# A nanobody against the iron donor protein CyaY

An aspartate stood out on one strand of CyaY, the iron donor protein of Pajaroellobacter abortibovis. In the starting model, a nanobody surrounded it with an arginine, a tyrosine and a tryptophan. Every structure here was computed, and every outcome reflects how a predicted interface was rated, with nothing measured.

The target: MGRDMESIIYDRRVEDVFRRLDKGLEKVDCSLVDYNREEDVVKMTFRNGKQCVLNTRRAASQIWLAARAKGWHFSYDEASGQWIDGKHGRMELFSTIASIVQEESGLVLQWGE

The starting nanobody: QVQLVESGGGLVQAGGSLRLSCAASGFTGSINLMRWYRQAPGKEREWVAAIKVRLDKIYYADSVKGRFTISRDNAKNTVYLQMNSLKPEDTAVYYCNVPSRRSSRSLYNYWGQGTQVTVSA

This is the structural model for those sequences.
Amino acid sequence: MGRDMESIIYDRRVEDVFRRLDKGLEKVDCSLVDYNREEDVVKMTFRNGKQCVLNTRRAASQIWLAARAKGWHFSYDEASGQWIDGKHGRMELFSTIASIVQEESGLVLQWGE
Amino acid sequence: QVQLVESGGGLVQAGGSLRLSCAASGFTGSINLMRWYRQAPGKEREWVAAIKVRLDKIYYADSVKGRFTISRDNAKNTVYLQMNSLKPEDTAVYYCNVPSRRSSRSLYNYWGQGTQVTVSA
């Protein structure tokens, strides 16, 4: 039905996010970032025990990220095709994760060649 | 059914060695990542070592580097942790971990029941 189309689209977009995260963290040094994904939750644990946690909020059609005592709420932006958090000056999901990982571990992530 | 079975734990004096094994069975796809974690009483579980099978890459936590060696037997889907120069602070329950897909959309972390390692002074 038409109402289920939004749910299907959200689920496919989230699946794409997880696929990109899995791929981008596939080759990283595990001693710098221990990457764990289970269901709709991603946890990255750094050397000092600090974490970056990502989970889905299907009811809000969002992806939520928590790190550095901060939270981001990303919504899919149709015009750019990116997940954007307007609360922090239009921060993009993958660049935000890369920034967190670089600050906590020194590792520079590559999201797709 | 998916199973991870750790073995090889025990009581050993400081400076001693132990070899842990983790036998994996029941996985429907290839295993691409096998990891060791440990948990001491009253502490959070911590990562110890990993082997990324497809990349042929091995990683260690700083606290065990140079003393522990992770290895694997492809034919048996078994990962090993050789632990040398053991210290009392290595005392913990050691867990094997393998992430695997349960479906095209679901990734799940499988854990063994753990094996106790006790290092006496």

Numbering ran sequentially along each chain, without an antibody scheme. The aspartate was the target's D34, in a site that also took in a helix and nearby loops. Each design was built on the best so far, the baseline, and compared with it.

## R to Q at position 35

The nanobody's R35, in CDR1, formed a salt bridge with target D34 and hydrogen bonds to target N36 and the backbone of target Y35. With glutamine there, computed binding went down sharply, and no reliable pose emerged. Glutamine can hydrogen-bond, but it probably lacked the charge and reach needed here.

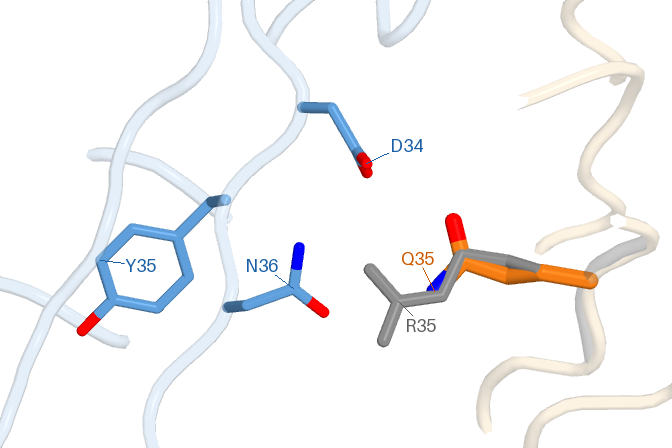
R to Q at position 35, overlaid on the earlier pose, with the old side chain gray, the new one orange and target D34, Y35 and N36 blue. Dashes in these pictures mark polar contacts in a single prediction; the discussion ignores those that don't recur across predictions.

## R to S at position 105

In CDR3, R105 paired with target D11 and rested against E15. The swap was predicted to be neutral, and the baseline stayed. Serine kept the E15 contact, so the lost salt bridge seemed dispensable.

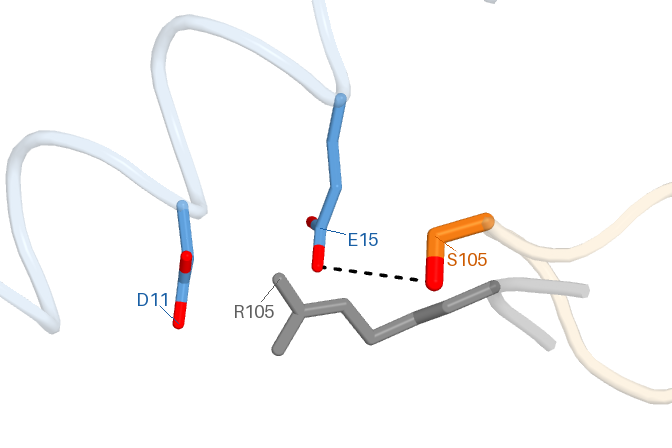
R to S at position 105, beside target D11 and E15.

## R to L at position 35, Y to V at 59, L to D at 107

Besides R35, this design replaced CDR2's Y59, which lay against target D29 and C30, and CDR3's L107, which touched target R37 and shared a backbone hydrogen bond with E39. It was far less likely to bind, by the model, and had no convincing pose. Losing R35 might have sufficed, though the swaps could not be separated.

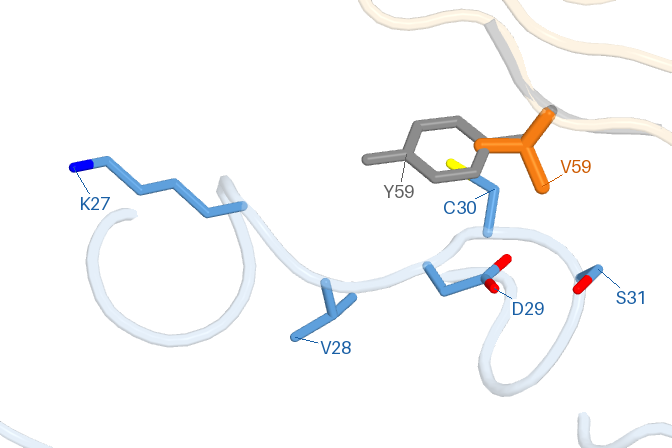
Y to V at position 59, overlaid on the earlier pose near target D29 and C30.

## P to A at position 99

P99, in CDR3, had no lasting contact with the target. The modelled interface improved, and this design became the baseline. Alanine made no steady contact either, but the nanobody's S106 now hydrogen-bonded to target E15 and R37 and packed against F18. Removing proline's rigid ring may have let the loop settle differently.

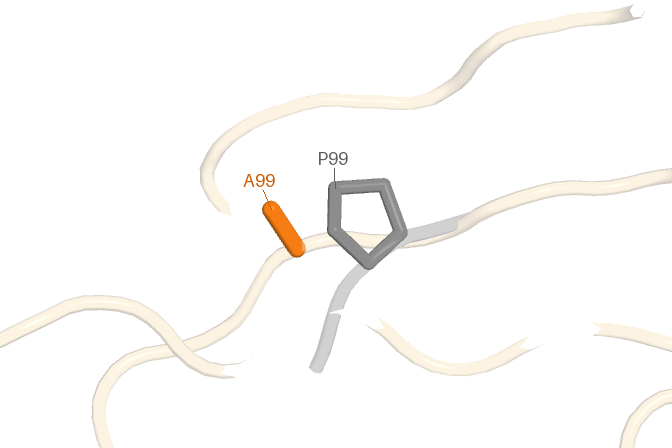
P to A at position 99, with no target residue near enough to draw.

## R to I at position 35

On the new baseline, R35 still held target D34 and the backbone of target Y35. Isoleucine was predicted to be strongly deleterious, leaving no trustworthy pose. A branched hydrocarbon could supply neither the charge nor the hydrogen bonds, which probably explained the loss.

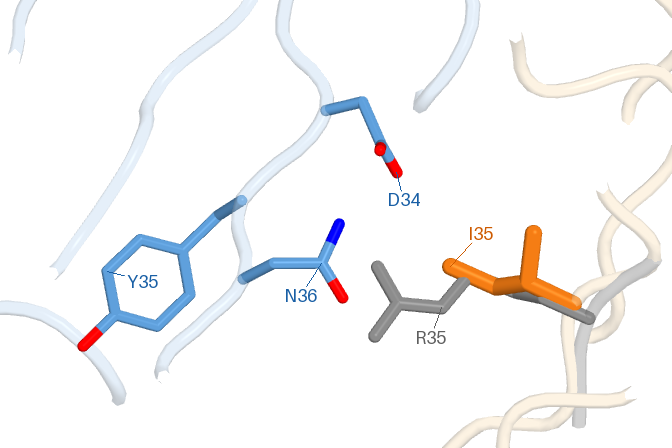
R to I at position 35, overlaid on the earlier pose beside target D34, Y35 and N36.

## N to S at position 109

CDR3's N109 simply leaned on target N36. Computed binding went up with serine, and the swap was carried forward. S109 hydrogen-bonded to N36 and paired backbone to backbone with target R37. The nanobody's N97 also bonded to N36, R101 formed a salt bridge with target D22, and S106 touched target R19. A smaller polar side chain plausibly let the loop lie closer to the strand.

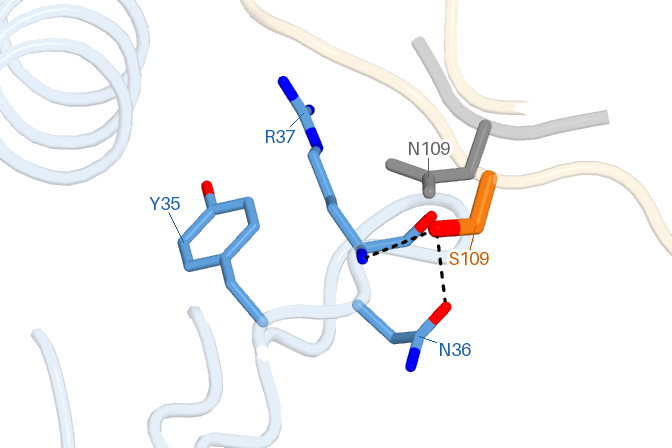
N to S at position 109, with target Y35, N36 and R37.

## L to R at position 33

L33, in CDR1, had no steady partner on the target. Predicted binding stayed about level, and the baseline was kept. Arginine packed against target Y35 and hydrogen-bonded to it, while the nanobody's S104 engaged target E15. However, CDR3 lost contacts, including the R101 bridge to target D22, so gains and losses may have cancelled.

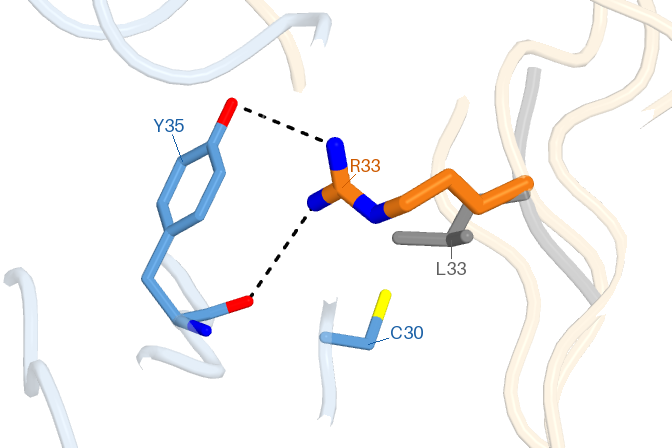
L to R at position 33, near target C30 and Y35.

## R to H at position 35, Y to D at 59, S to E at 109

R35 engaged target D34 through N36, Y59 covered target D29 and C30, and S109 bonded to target N36 and R37. Swapping all three made the modelled interface deteriorate badly, with no dependable pose. Histidine is short and mostly uncharged, and the new acids might have been repelled by target D29 and E38, but no single swap could be blamed.

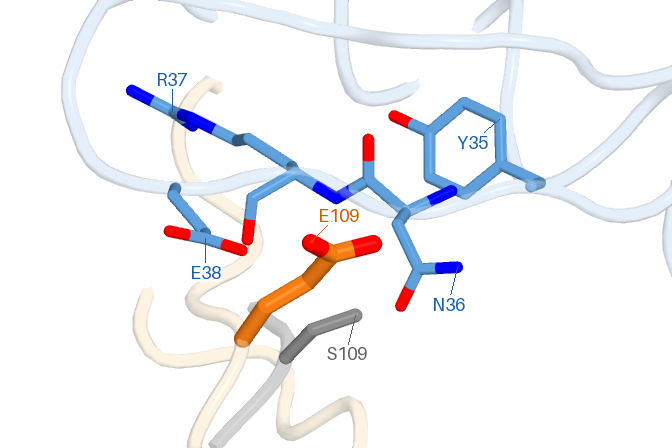
S to E at position 109, overlaid on the earlier pose along target Y35 to E38.

## L to A at position 55, N to Y at 97, Y to V at 108

CDR2's L55 touched target K27. In CDR3, N97 bonded to target N36, while Y108 bonded to target R37 and packed against it and E39. The model rated this design much less likely to bind and could not place it reliably. Lost packing or crowding from the new tyrosine could each have contributed.

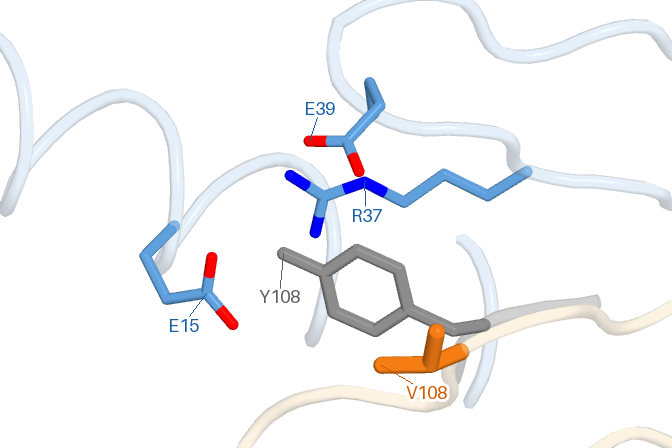
Y to V at position 108, overlaid on the earlier pose near target E15, R37 and E39.

## Y to F at position 108

This swap removed only the hydroxyl from Y108, which had hydrogen-bonded to target R37 while lying against R37 and E39. The prediction hardly moved, so the baseline stood. Phenylalanine kept the packing, and the nanobody's S104 picked up target E15. The hydroxyl appeared unnecessary.

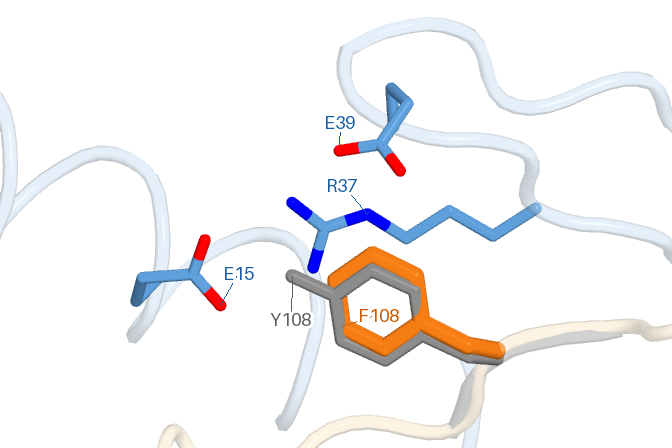
Y to F at position 108, among target E15, R37 and E39.

## S to G at position 104

S104, in CDR3, only grazed target E15. Glycine was predicted to be neutral and was not adopted. It made no stable contact, and there had apparently been little to lose.

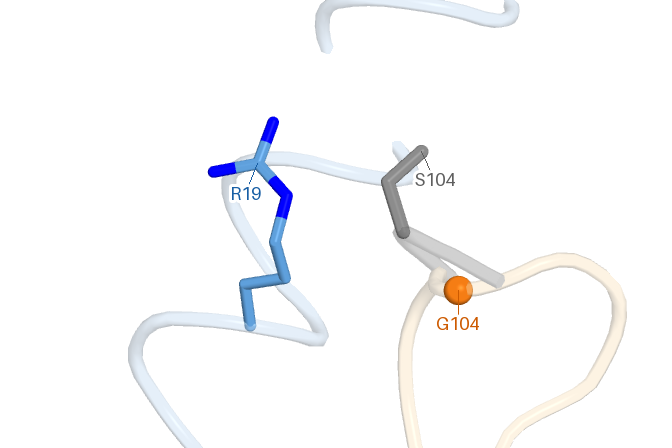
S to G at position 104, near target R19.

## L to R at position 33, S to G at 104, Y to F at 108

Here L33 had no steady contact, S104 brushed target E15, and Y108 lay against target R37 and E39. Although each swap had been neutral alone, together they were predicted to be beneficial, and they formed the new baseline.

R33 packed against and bonded to target Y35, the G104 backbone bonded to target R19, and F108 kept its packing. The nanobody's R105 gained a salt bridge with target E15, though it also neared the like-charged R37, and some contacts went, including R101's bridge to target D22. Glycine's flexibility may have helped the loop accommodate the other changes, but the credit belonged to the combination.

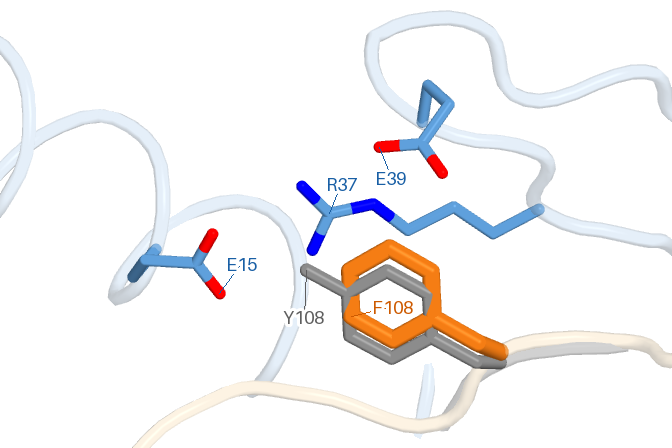
Y to F at position 108 within the combined design, beside target E15, R37 and E39.

## R to P at position 54

By now CDR2's R54 made only glancing contact with target E26. Computed binding fell with proline, and the swap was dropped. P54 had no steady contact, while the nanobody's K52 lost its bond to the backbone of target L25 and L55 came away from target K27. Proline probably distorted the loop that positioned those neighbors.

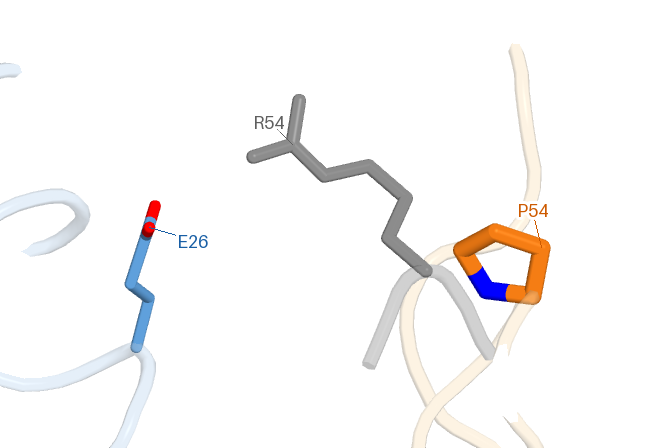
R to P at position 54, near target E26.

## N to T at position 97

The nanobody's N97 hydrogen-bonded to target N36. With threonine the design was about as likely to bind, by the model, and the baseline remained. T97 scarcely reached N36, but the nanobody's W111 packed there and R33 formed a salt bridge with target D34. These gains may have offset the lost bond and other small losses along the strand.

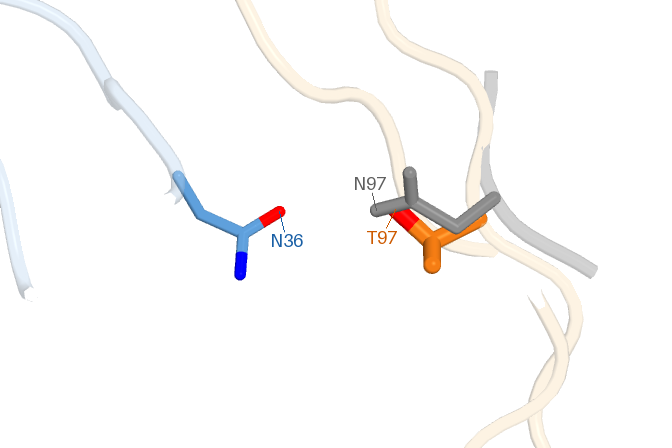
N to T at position 97, beside target N36.

## S to V at position 109

S109 hydrogen-bonded to target N36 and paired with the backbone of target R37. The modelled interface deteriorated with valine, which was set aside. The backbone pairing survived and V109 packed against target N36 and E38, but the hydrogen bond to N36 vanished. Asparagine had also lacked that bond, suggesting that serine's small hydroxyl suited this spot.

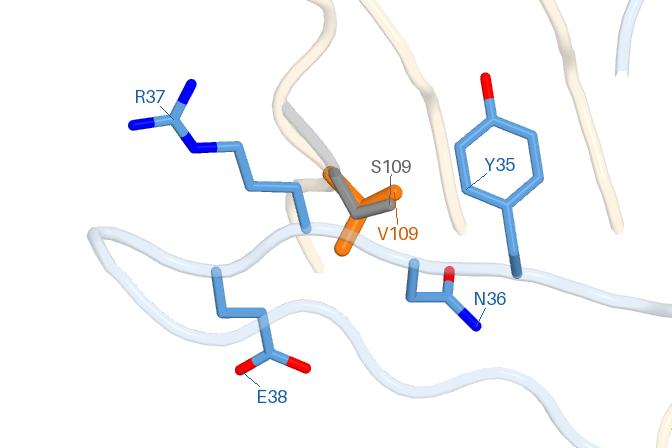
S to V at position 109, along target Y35 to E38.

## L to W at position 55, Y to I at 59, G to P at 104

L55 rested on target K27, Y59 lay over target D29 and C30, and the G104 backbone bonded to target R19. Computed binding dropped steeply, and the baseline held. W55 shifted to target E26, I59 touched only D29, and P104 lost R19. The nanobody's A50 also left target C30, and R33 kept only a backbone bond to target Y35. Poorer coverage of C30 and a stiffer CDR3 were both plausible causes.

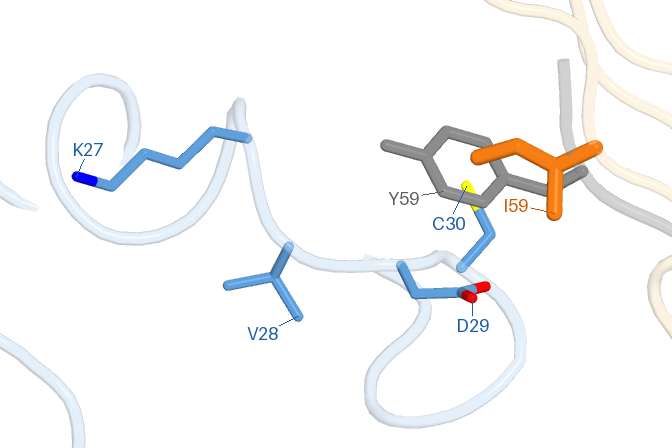
Y to I at position 59, beside target K27 to C30.

## Y to R at position 59, R to P at 105, F to G at 108

Y59 covered target D29 and C30, R105 paired with target E15, and F108 packed against target R37 and E39. These swaps were predicted to be severely deleterious and gave no credible pose. Removing two aromatic rings while putting proline into CDR3 left several possible explanations.

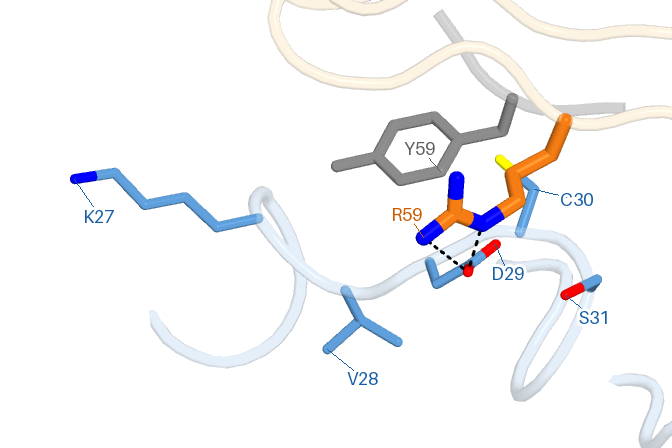
Y to R at position 59, overlaid on the earlier pose beside target K27 to S31.

## What the predictions favored

The best design carried L to R at position 33, P to A at 99, S to G at 104, Y to F at 108 and N to S at 109. Its interface was confidently modelled, and it was predicted to be far more likely to bind than the starting nanobody.

Its sequence: QVQLVESGGGLVQAGGSLRLSCAASGFTGSINRMRWYRQAPGKEREWVAAIKVRLDKIYYADSVKGRFTISRDNAKNTVYLQMNSLKPEDTAVYYCNVASRRSGRSLFSYWGQGTQVTVSA

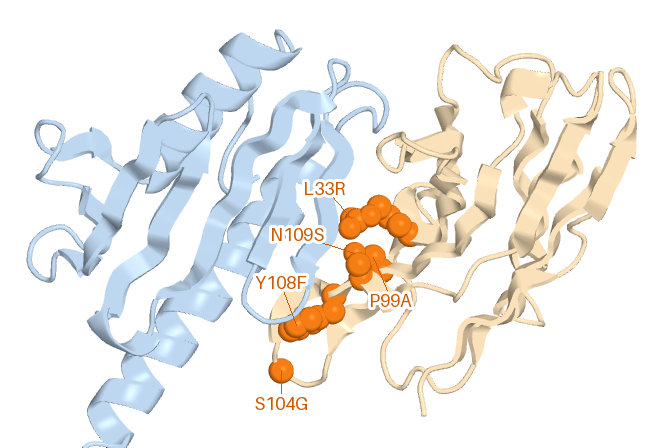
The final complex, with the target pale blue, the nanobody pale orange and the changed side chains as orange spheres.

Above all, the predictions favored arginine at nanobody position 35, facing target D34, Y35 and N36; every design without it fared far worse. Along that strand they preferred a small hydroxyl side chain at nanobody position 109, for target N36, with backbone pairing to target R37. Alanine did better than proline at position 99, while arginine at 33, glycine at 104 and phenylalanine at 108 helped only in combination.

Around target C30, the best model retained packing from the nanobody's W47, A50, K52 and Y59, with K52 also bonding to the target backbone. Aromatic rings at nanobody positions 59 and 108 looked worth keeping, although they were only ever removed alongside other swaps. The starting salt bridge to target D11 and the nanobody's hydroxyl at 108 appeared optional. The predictions argued against losing arginine at 35, placing valine at 109, or putting proline at 54, and possibly elsewhere in the binding loops.